The target is a transcriptional regulator from Nitrobacteraceae with an XRE-family helix-turn-helix domain.

Target sequence: MIQRADVIFLEELGQRVMAARDIRGMSRKTLAQTSGISERYIALLESGRGNISIVLLRRVSNAMAISMIDLIPSGKPHCRWTDAARSISPQAGKH

The binder is a nanobody, which starts as: QVQLQESGGGSVQAGGSLTLSCAASGYTSRIWIMGWFRQAPGKENEGVAAITLKFGITTYADSVKGRFTISRDNAKDTVYLRMNSLKPEDTAIYYCASREPSRSPLAPYKYWGQGTQVTVSS

In silico complex, binder last:
């Protein structure tokens, strides 16, 4: 069963893939050819309707010469180690 | 209508640094990508760097990778081009440009700034 948070994640992932392709001037056909992934699957991914495997996402990122980290939607930042360290140890080192 | 205002151009010695700014005004909610282009005397206009405003995804020309960094401040509708390790071949008029969303990734940049001169001397 797909949860609402998973739908939102896949929609943003798809939008990020499309944005990365767009800013690089790549057609879906070019991305499909370069990644070895069908044009139909690229379209499903970009629309947020494809739950792509991590291995296939790596091929997509390599085809666009972009880090996979830049394609993956970021997590929620409301709990970070630096925030916890700040409340316990107010003077933070920068390293 | 979108208006783009460039600032930060100037002259520096080789190895130096400059930061260009491009502030967008008007119907900025329509901006999808902002980027920098440059034209050196006797050369064609070339793309330098661009960033998607929603996601912060960037692209760079090979000639500037590792030396230039594009960044955004969406609260100010502004992008920055930090240029380090400048070379005489970076001498050019630098133009800010923006695109709206399009079904075609080859859609031209619709709005352009007036350009700012960057001069890098030996």
């Amino acid at each position: 069963m797909i949860q609402r948070a998973d739908v939102i994640f896949l929609e943003e992932l798809g939008q990020r893939v499309m944005a990365a392709r767009d800013i690089r001037g790549m057609s879906r056909k070019t991305l499909a050819q370069t990644s070895g992934i069908s044009e139909r699957y690229i379209a499903l991914l970009e629309s947020g309707r494809g739950n792509i495997s991590i291995v296939l996402l790596r091929r997509v990122s390599n085809a666009m010469a972009i880090s996979m980290i830049d394609l993956i939607p970021s997590g929620k930042p409301h709990c970070r180690w630096t925030d916890a360290a700040r409340s316990i140890s107010p003077q933070a080192g920068k390293h | 209508q979108v208006q783009l205002q460039e600032s930060g151009g100037g002259s520096v010695q080789a190895g130096g640094s400059l930061t260009l700014s491009c502030a967008a005004s008007g119907y900025t909610s329509r901006i999808w990508i902002m980027g920098w282009f440059r034209q050196a005397p006797g050369k064609e206009n070339e793309g330098v760097a661009a960033i998607t405003l929603k996601f912060g995804i960037t692209t760079y020309a090979d000639s500037v990778k590792g030396r230039f960094t594009i960044s955004r401040d969406n609260a100010k509708d502004t992008v920055y081009l930090r240029m380090n390790s400048l070379k005489p071949e970076d001498t050019a008029i630098y133009y800010c440009a923006s695109r709206e969303p399009s079904r075609s990734p080859l859609a031209p940049y619709k709005y352009w700034g007036q350009g700012t001169q960057v001069t890098v001397s030996s």

The site centres on a target helix running through Glu12 to Arg24 and the loop that follows. Numbering is sequential along each chain, with no antibody scheme applied. Every structure and binding effect here is computed, and none has been measured. Each mutant edits the binder and is compared with the baseline, the best design so far.

Does T52D+F55K do anything to binding at all? In CDR2, Thr52 rests on target Ala19 and Ile23, while Phe55 covers Glu12, Gln15, Arg16 and Ala19.

Result: Yes, it is predicted to weaken binding greatly. No reliable pose emerges. Charged side chains probably suit these packing positions poorly.

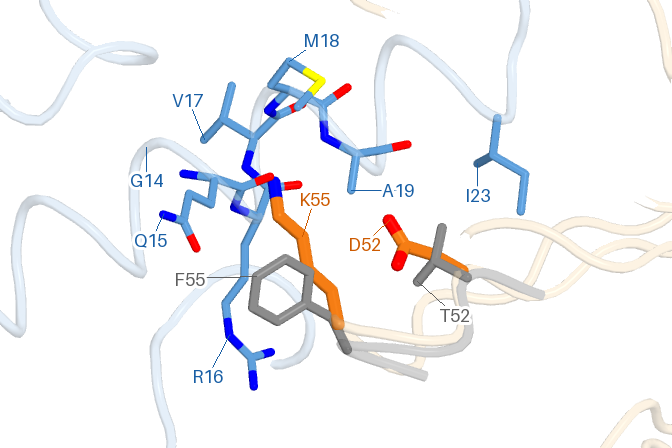
T52D+F55K on the earlier pose near target Arg16, Ala19 and Ile23, with old side chains gray, new ones orange and target residues blue. Here and below, any dashes link polar atoms that lie close in one sampled model; the text goes by what most predictions agree on, which may be fewer bonds.

If W32Y+P105G+L106G+A107G goes in, is the complex more or less stable? Trp32 in CDR1 touches target Met18 and Ala19 and hydrogen-bonds to Asp22. In CDR3, Pro105 meets target Met26, Leu106 meets Gly25, and Ala107 has no steady partner.

Result: Much less stable, by prediction. The binder cannot be placed with confidence, perhaps because a smaller ring and three consecutive glycines reduce packing and loosen CDR3.

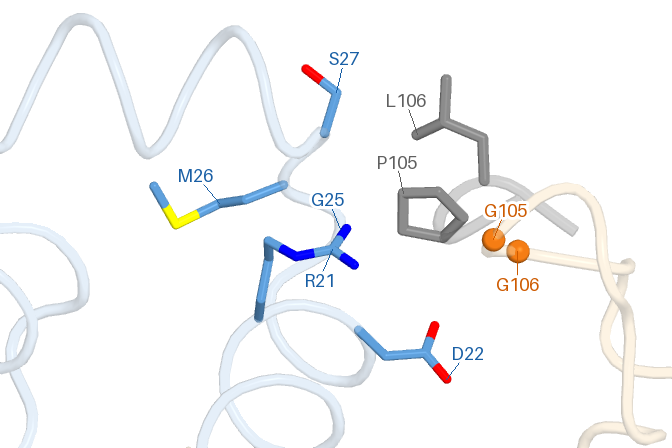
P105G+L106G on the earlier pose, near target Gly25 and Met26.

What should we expect from T52S+P105D? Binder Thr52 lies against target Ala19 and Ile23, and Pro105 against Met26.

Result: Binding is expected to be comparable, so the baseline stays. In a shifted pose, Asp105 forms a salt bridge with target Arg21, touches Ser27 and hydrogen-bonds to the Arg28 backbone. Ser52 only grazes its partners, so gains and losses may cancel.

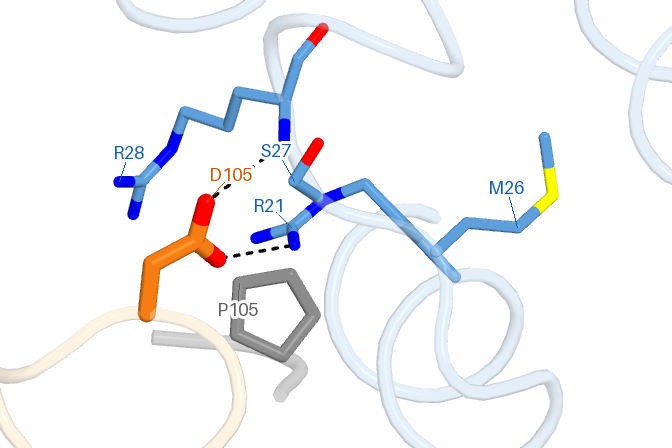
P105D with target Arg21, Ser27 and Arg28, the old binder overlaid on the new pose.

Is complex formation favoured or disfavoured by K54R+F55Y? In CDR2, Lys54 hydrogen-bonds to target Gln15, and Phe55 lies along the helix.

Result: Disfavoured, in the model. Tyr55 keeps the ring's partners, but Arg54 finds none, so the lost hydrogen bond is a plausible cause.

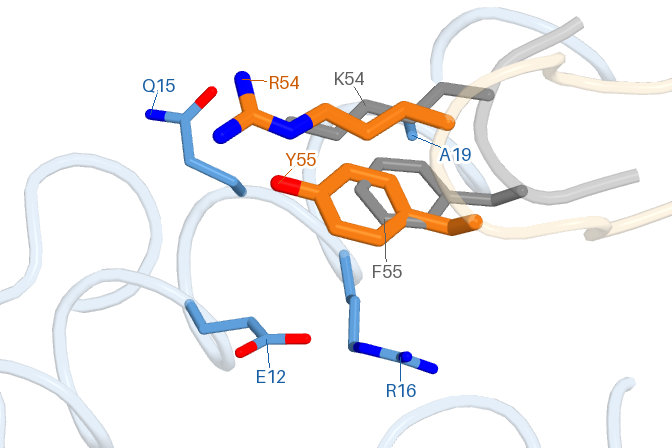
K54R+F55Y beside target Glu12, Gln15, Arg16 and Ala19.

Is R99Q+P105L worth making? In CDR3, Arg99 forms a salt bridge with target Asp22, and Pro105 touches Met26.

Result: Probably not; binding is predicted to fall sharply. There is no dependable pose. Neutral glutamine cannot keep the charge pair, though the leucine may share the blame.

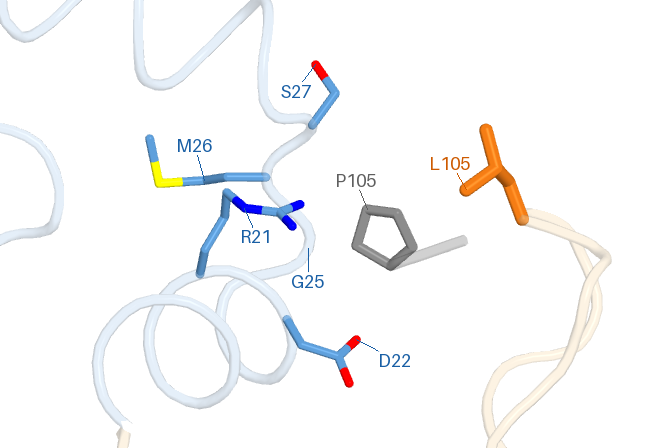
P105L on the earlier pose, near target Gly25, Met26 and Ser27.

Does F55R+T59S change binding? Binder Phe55 spans target Glu12, Gln15, Arg16 and Ala19, and Thr59, also in CDR2, leans on Ile23.

Result: Yes, predicted binding is far weaker, with no trustworthy pose. Arg55 might be repelled by target Arg16, and serine offers Ile23 less nonpolar surface.

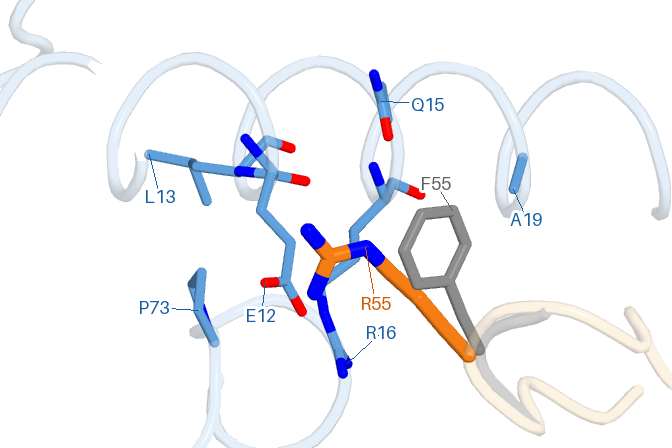
F55R on the earlier pose, near target Glu12, Gln15, Arg16 and Ala19.

Would P101L+L106G make the complex more or less stable? In CDR3, Pro101 has no lasting target contact, and Leu106 sits on target Gly25.

Result: More stable, by prediction, and this mutant becomes the baseline. Leu101 settles against target Met18, Ala19 and Asp22, which binder Trp32 releases. Binder Ser102 and Arg103 gain backbone hydrogen bonds to Asp22 and Arg21 respectively, although Arg103 nears the like-charged target Arg28. Leucine packing and a rearranged loop probably both contribute.

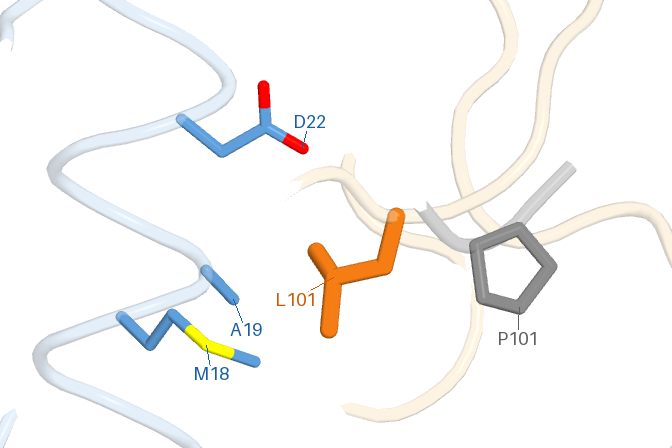
P101L with target Met18, Ala19 and Asp22, the old binder overlaid on the new pose.

How should Y27R+I51M+S102G+P105E compare with this baseline? Tyr27 in CDR1 has no steady partner, and Ile51 in CDR2 grazes target Ile23. Binder Ser102 bonds to Asp22, and Pro105 now rests on Gly25 and Ser27.

Result: Binding is expected to be impaired. Gly102 keeps its backbone bond and binder Ser104 gains one with target Arg28, but Glu105 only brushes Asp22 and Ser27. Lost packing, or an acid near Asp22, may outweigh that gain.

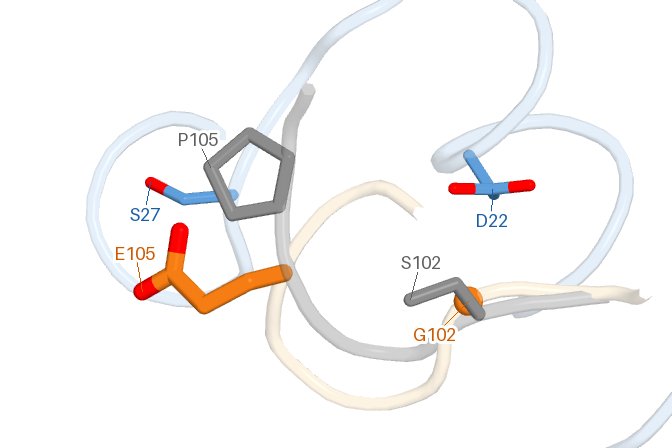
S102G+P105E with target Asp22 and Ser27, the old binder overlaid on the new pose.

Does S29M+I33T favour or disfavour the complex? In CDR1, Ser29 skims target Asp83 and Ala84, and Ile33 presses on Ile23.

Result: The prediction is that it disfavours it. Met29 makes no steady contact, and Thr33 still meets Ile23. As the pose shifts, binder Leu101 loses Ala19 and Asp22, and Ser102 loses its bond, suggesting that CDR1 helps position CDR3.

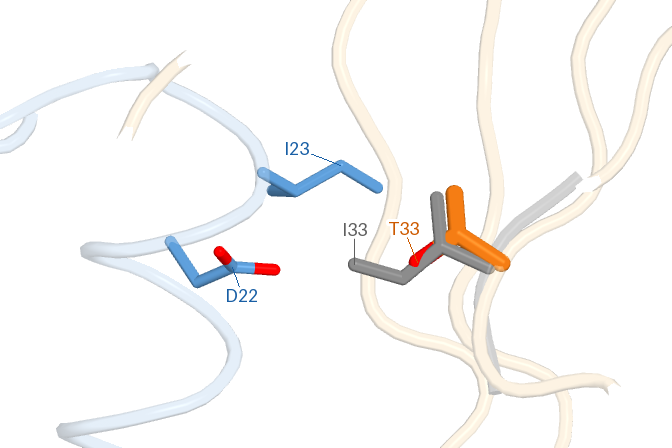
I33T beside target Asp22 and Ile23.

Would S29T+L53E+R99Y+S102W pay off? Binder Ser29 grazes target Asp83 and Ala84, Leu53 in CDR2 grazes Cys79, and Arg99 and Ser102 both hold Asp22.

Result: Probably not; a large loss of binding is predicted. The binder docks differently, with Glu53 on target Trp81 and Trp102 making a backbone bond to Gln15. Tyr99 lies on the helix and hydrogen-bonds to Asp22, perhaps a poor substitute for the salt bridge.

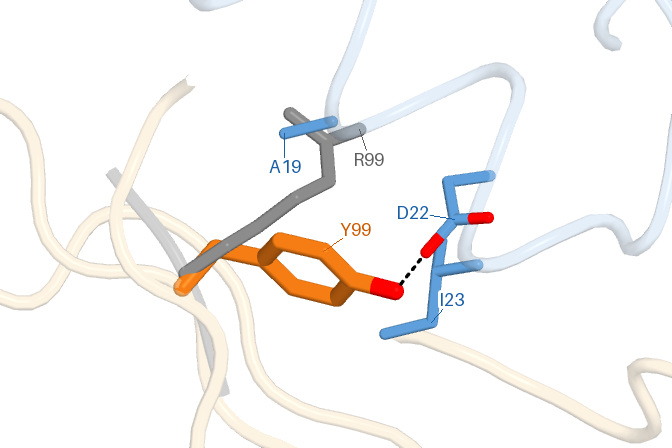
R99Y with target Ala19, Asp22 and Ile23, the old binder overlaid on the new pose.

Does Y27S+W32F+I33L+R103N affect binding? Binder Tyr27 and Trp32 currently lack steady contacts, Ile33 touches target Ile23, and Arg103 makes a backbone bond to Arg21 while lying near Arg28.

Result: Yes, computed binding weakens greatly. With no reliable pose, the contacts cannot tell us which edit is responsible.

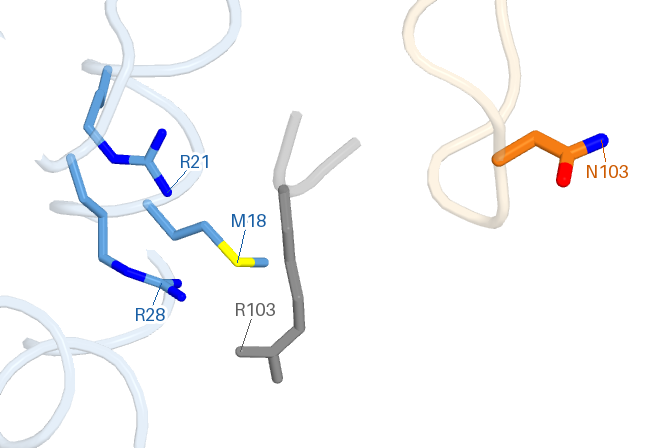
R103N on the earlier pose, near target Met18, Arg21 and Arg28.

With T59D+P105G, is the complex more or less stable? Binder Thr59 contacts target Ile23 and Arg24, and Pro105 contacts Gly25 and Ser27.

Result: More stable in the model, so both edits carry forward. Asp59 keeps the same partners, Gly105 skims the surface, and binder Gly106 gains backbone hydrogen bonding to target Asp22. Glycine may let the loop approach more closely, and aspartate may suit the positive Arg24.

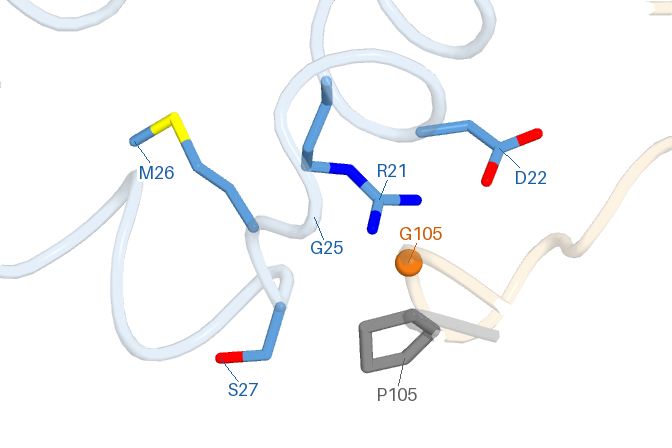
P105G beside target Arg21, Asp22, Gly25 and Met26.

What is the outlook for I31N+W32R+E100R+R103S? In CDR1, Ile31 has no steady partner and Trp32 is back on target Ala19. In CDR3, Glu100 grazes target Asp22 and Arg103 bonds to Arg21.

Result: Binding is expected to improve, and this becomes the baseline. Asn31 and Arg32 make no steady contact, but Ser103 forms backbone hydrogen bonds with target Arg21 and Arg28. Binder Ile33 gains Asp22, and Leu101 regains Ala19. A small neutral residue may fit better beside the arginines, and Arg100 may complement Asp22 despite hardly touching it.

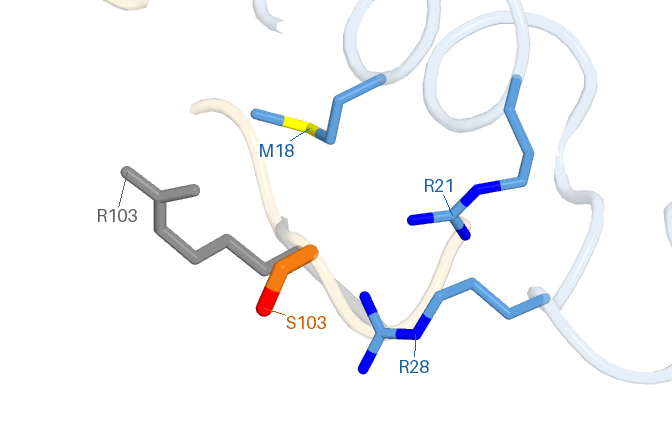
R103S beside target Met18, Arg21 and Arg28.

Is association favoured or disfavoured by I51F+T52F+S102R+S103W? Binder Ile51 grazes target Ile23 and Thr52 rests on it. Ser102 bonds to target Asp22, and Ser103 to Arg21 and Arg28.

Result: Strongly disfavoured, by prediction. Trp103 keeps those bonds and spreads over target Met18, Arg28, Ala43, Glu46 and Ser47. Yet Phe52 moves to Ala19, which binder Phe55 loses, and Asp22 loses contacts from Ile33 and Gly106. The added bulk seems to disturb the central fit.

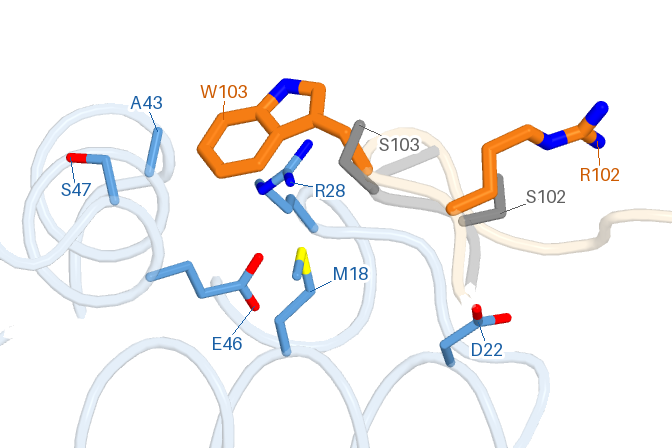
S102R+S103W with target Met18, Asp22, Arg28 and Glu46, the old binder overlaid on the new pose.

Is D59E+R99Y worthwhile? Binder Asp59 lies against target Ile23 and Arg24, and Arg99 grips both the side chain and backbone of Asp22.

Result: Probably not; predicted binding drops steeply, and no convincing pose appears. The missing salt bridge is again a suspect, though Arg99 is not edited alone.

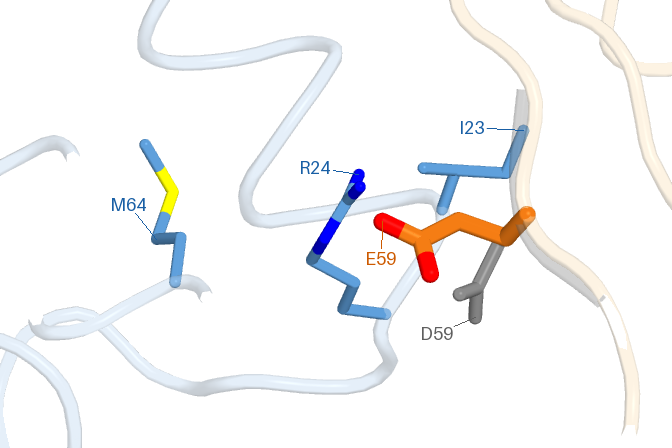
D59E on the earlier pose, near target Ile23, Arg24 and Met64.

Does F55L+G105S make any difference to binding? Binder Phe55 covers target Glu12, Gln15, Arg16 and Ala19, while Gly105 skims Arg21, Asp22 and the following loop.

Result: Yes, it is predicted to weaken it. Leu55 reaches only Gln15 and Arg16, and binder Gly106 lets go of Asp22. These losses apparently outweigh gains that include a salt bridge from Asp59 to target Arg24.

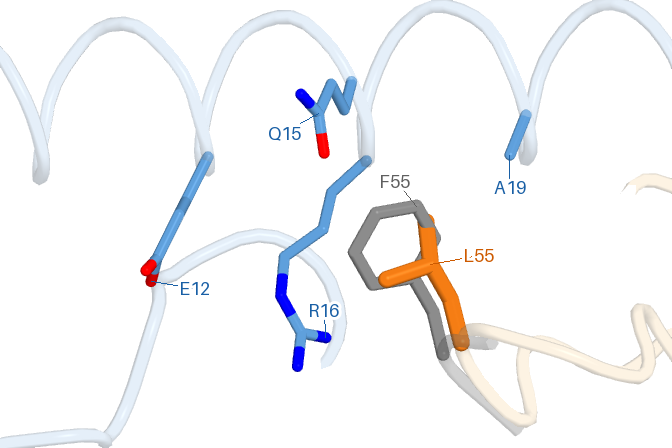
F55L beside target Glu12, Gln15, Arg16 and Ala19.

Would S104Y+G105W leave the complex more or less stable? Both CDR3 residues lightly touch target Arg21, Met26 and Ser27, and Gly105 also brushes Asp22 and Gly25.

Result: Less stable, as modelled. Neither ring finds a steady partner, and binder Gly106 again loses its bonding to Asp22. This loop shape may need glycine at 105.

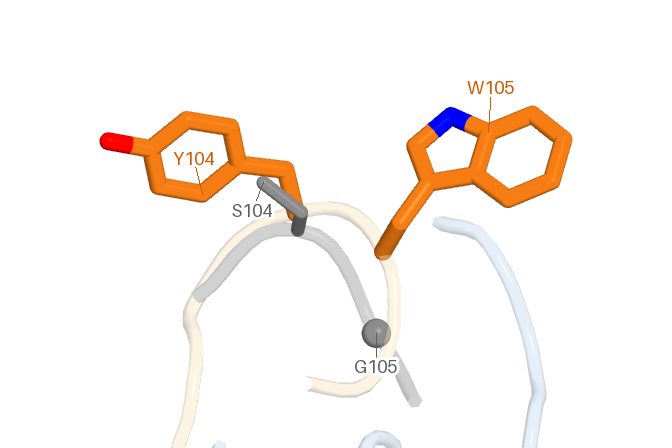
S104Y+G105W, the old binder overlaid on the new pose, with no target residue close enough to draw.

The best design combines P101L+L106G, T59D+P105G and I31N+W32R+E100R+R103S. It is predicted to bind far better than the start, with a confidently modelled interface.

Final sequence: QVQLQESGGGSVQAGGSLTLSCAASGYTSRNRIMGWFRQAPGKENEGVAAITLKFGITDYADSVKGRFTISRDNAKDTVYLRMNSLKPEDTAIYYCASRRLSSSGGAPYKYWGQGTQVTVSS

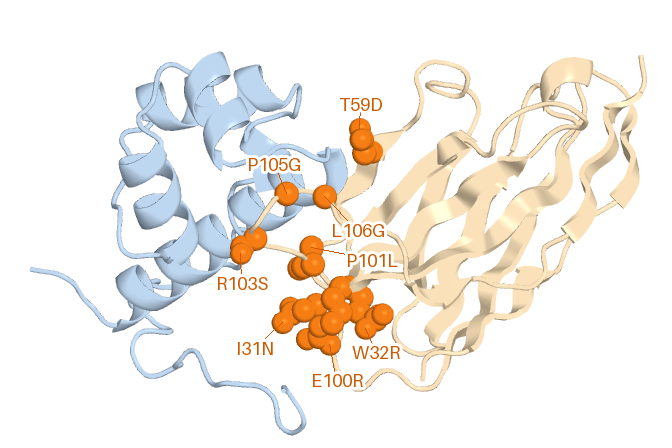
The final complex, with the target pale blue, the binder pale orange and side chains that differ from the start as orange spheres.

So what does this target want? The predictions favour packing around target Ile23 by binder Ile33, Ala50, Thr52 and Asp59. Along the helix they favour nonpolar Phe55 and Ile57, with hydrogen bonds from Lys54 to target Gln15 and from Thr58 to Arg24. In CDR3 they favour a positive Arg99 for target Asp22, a hydrophobic Leu101 over Met18 and Ala19, and serines at 102 and 103 with glycines at 105 and 106, in a loop that makes backbone hydrogen bonds to Arg21, Asp22 and Arg28.

They disfavour mutants that replace Phe55, Arg99 or Ile33, put charge or bulk at 52, or crowd the CDR3 tip with large rings, even when new contacts appear. Because every mutant combines edits, these preferences for individual positions remain inferences.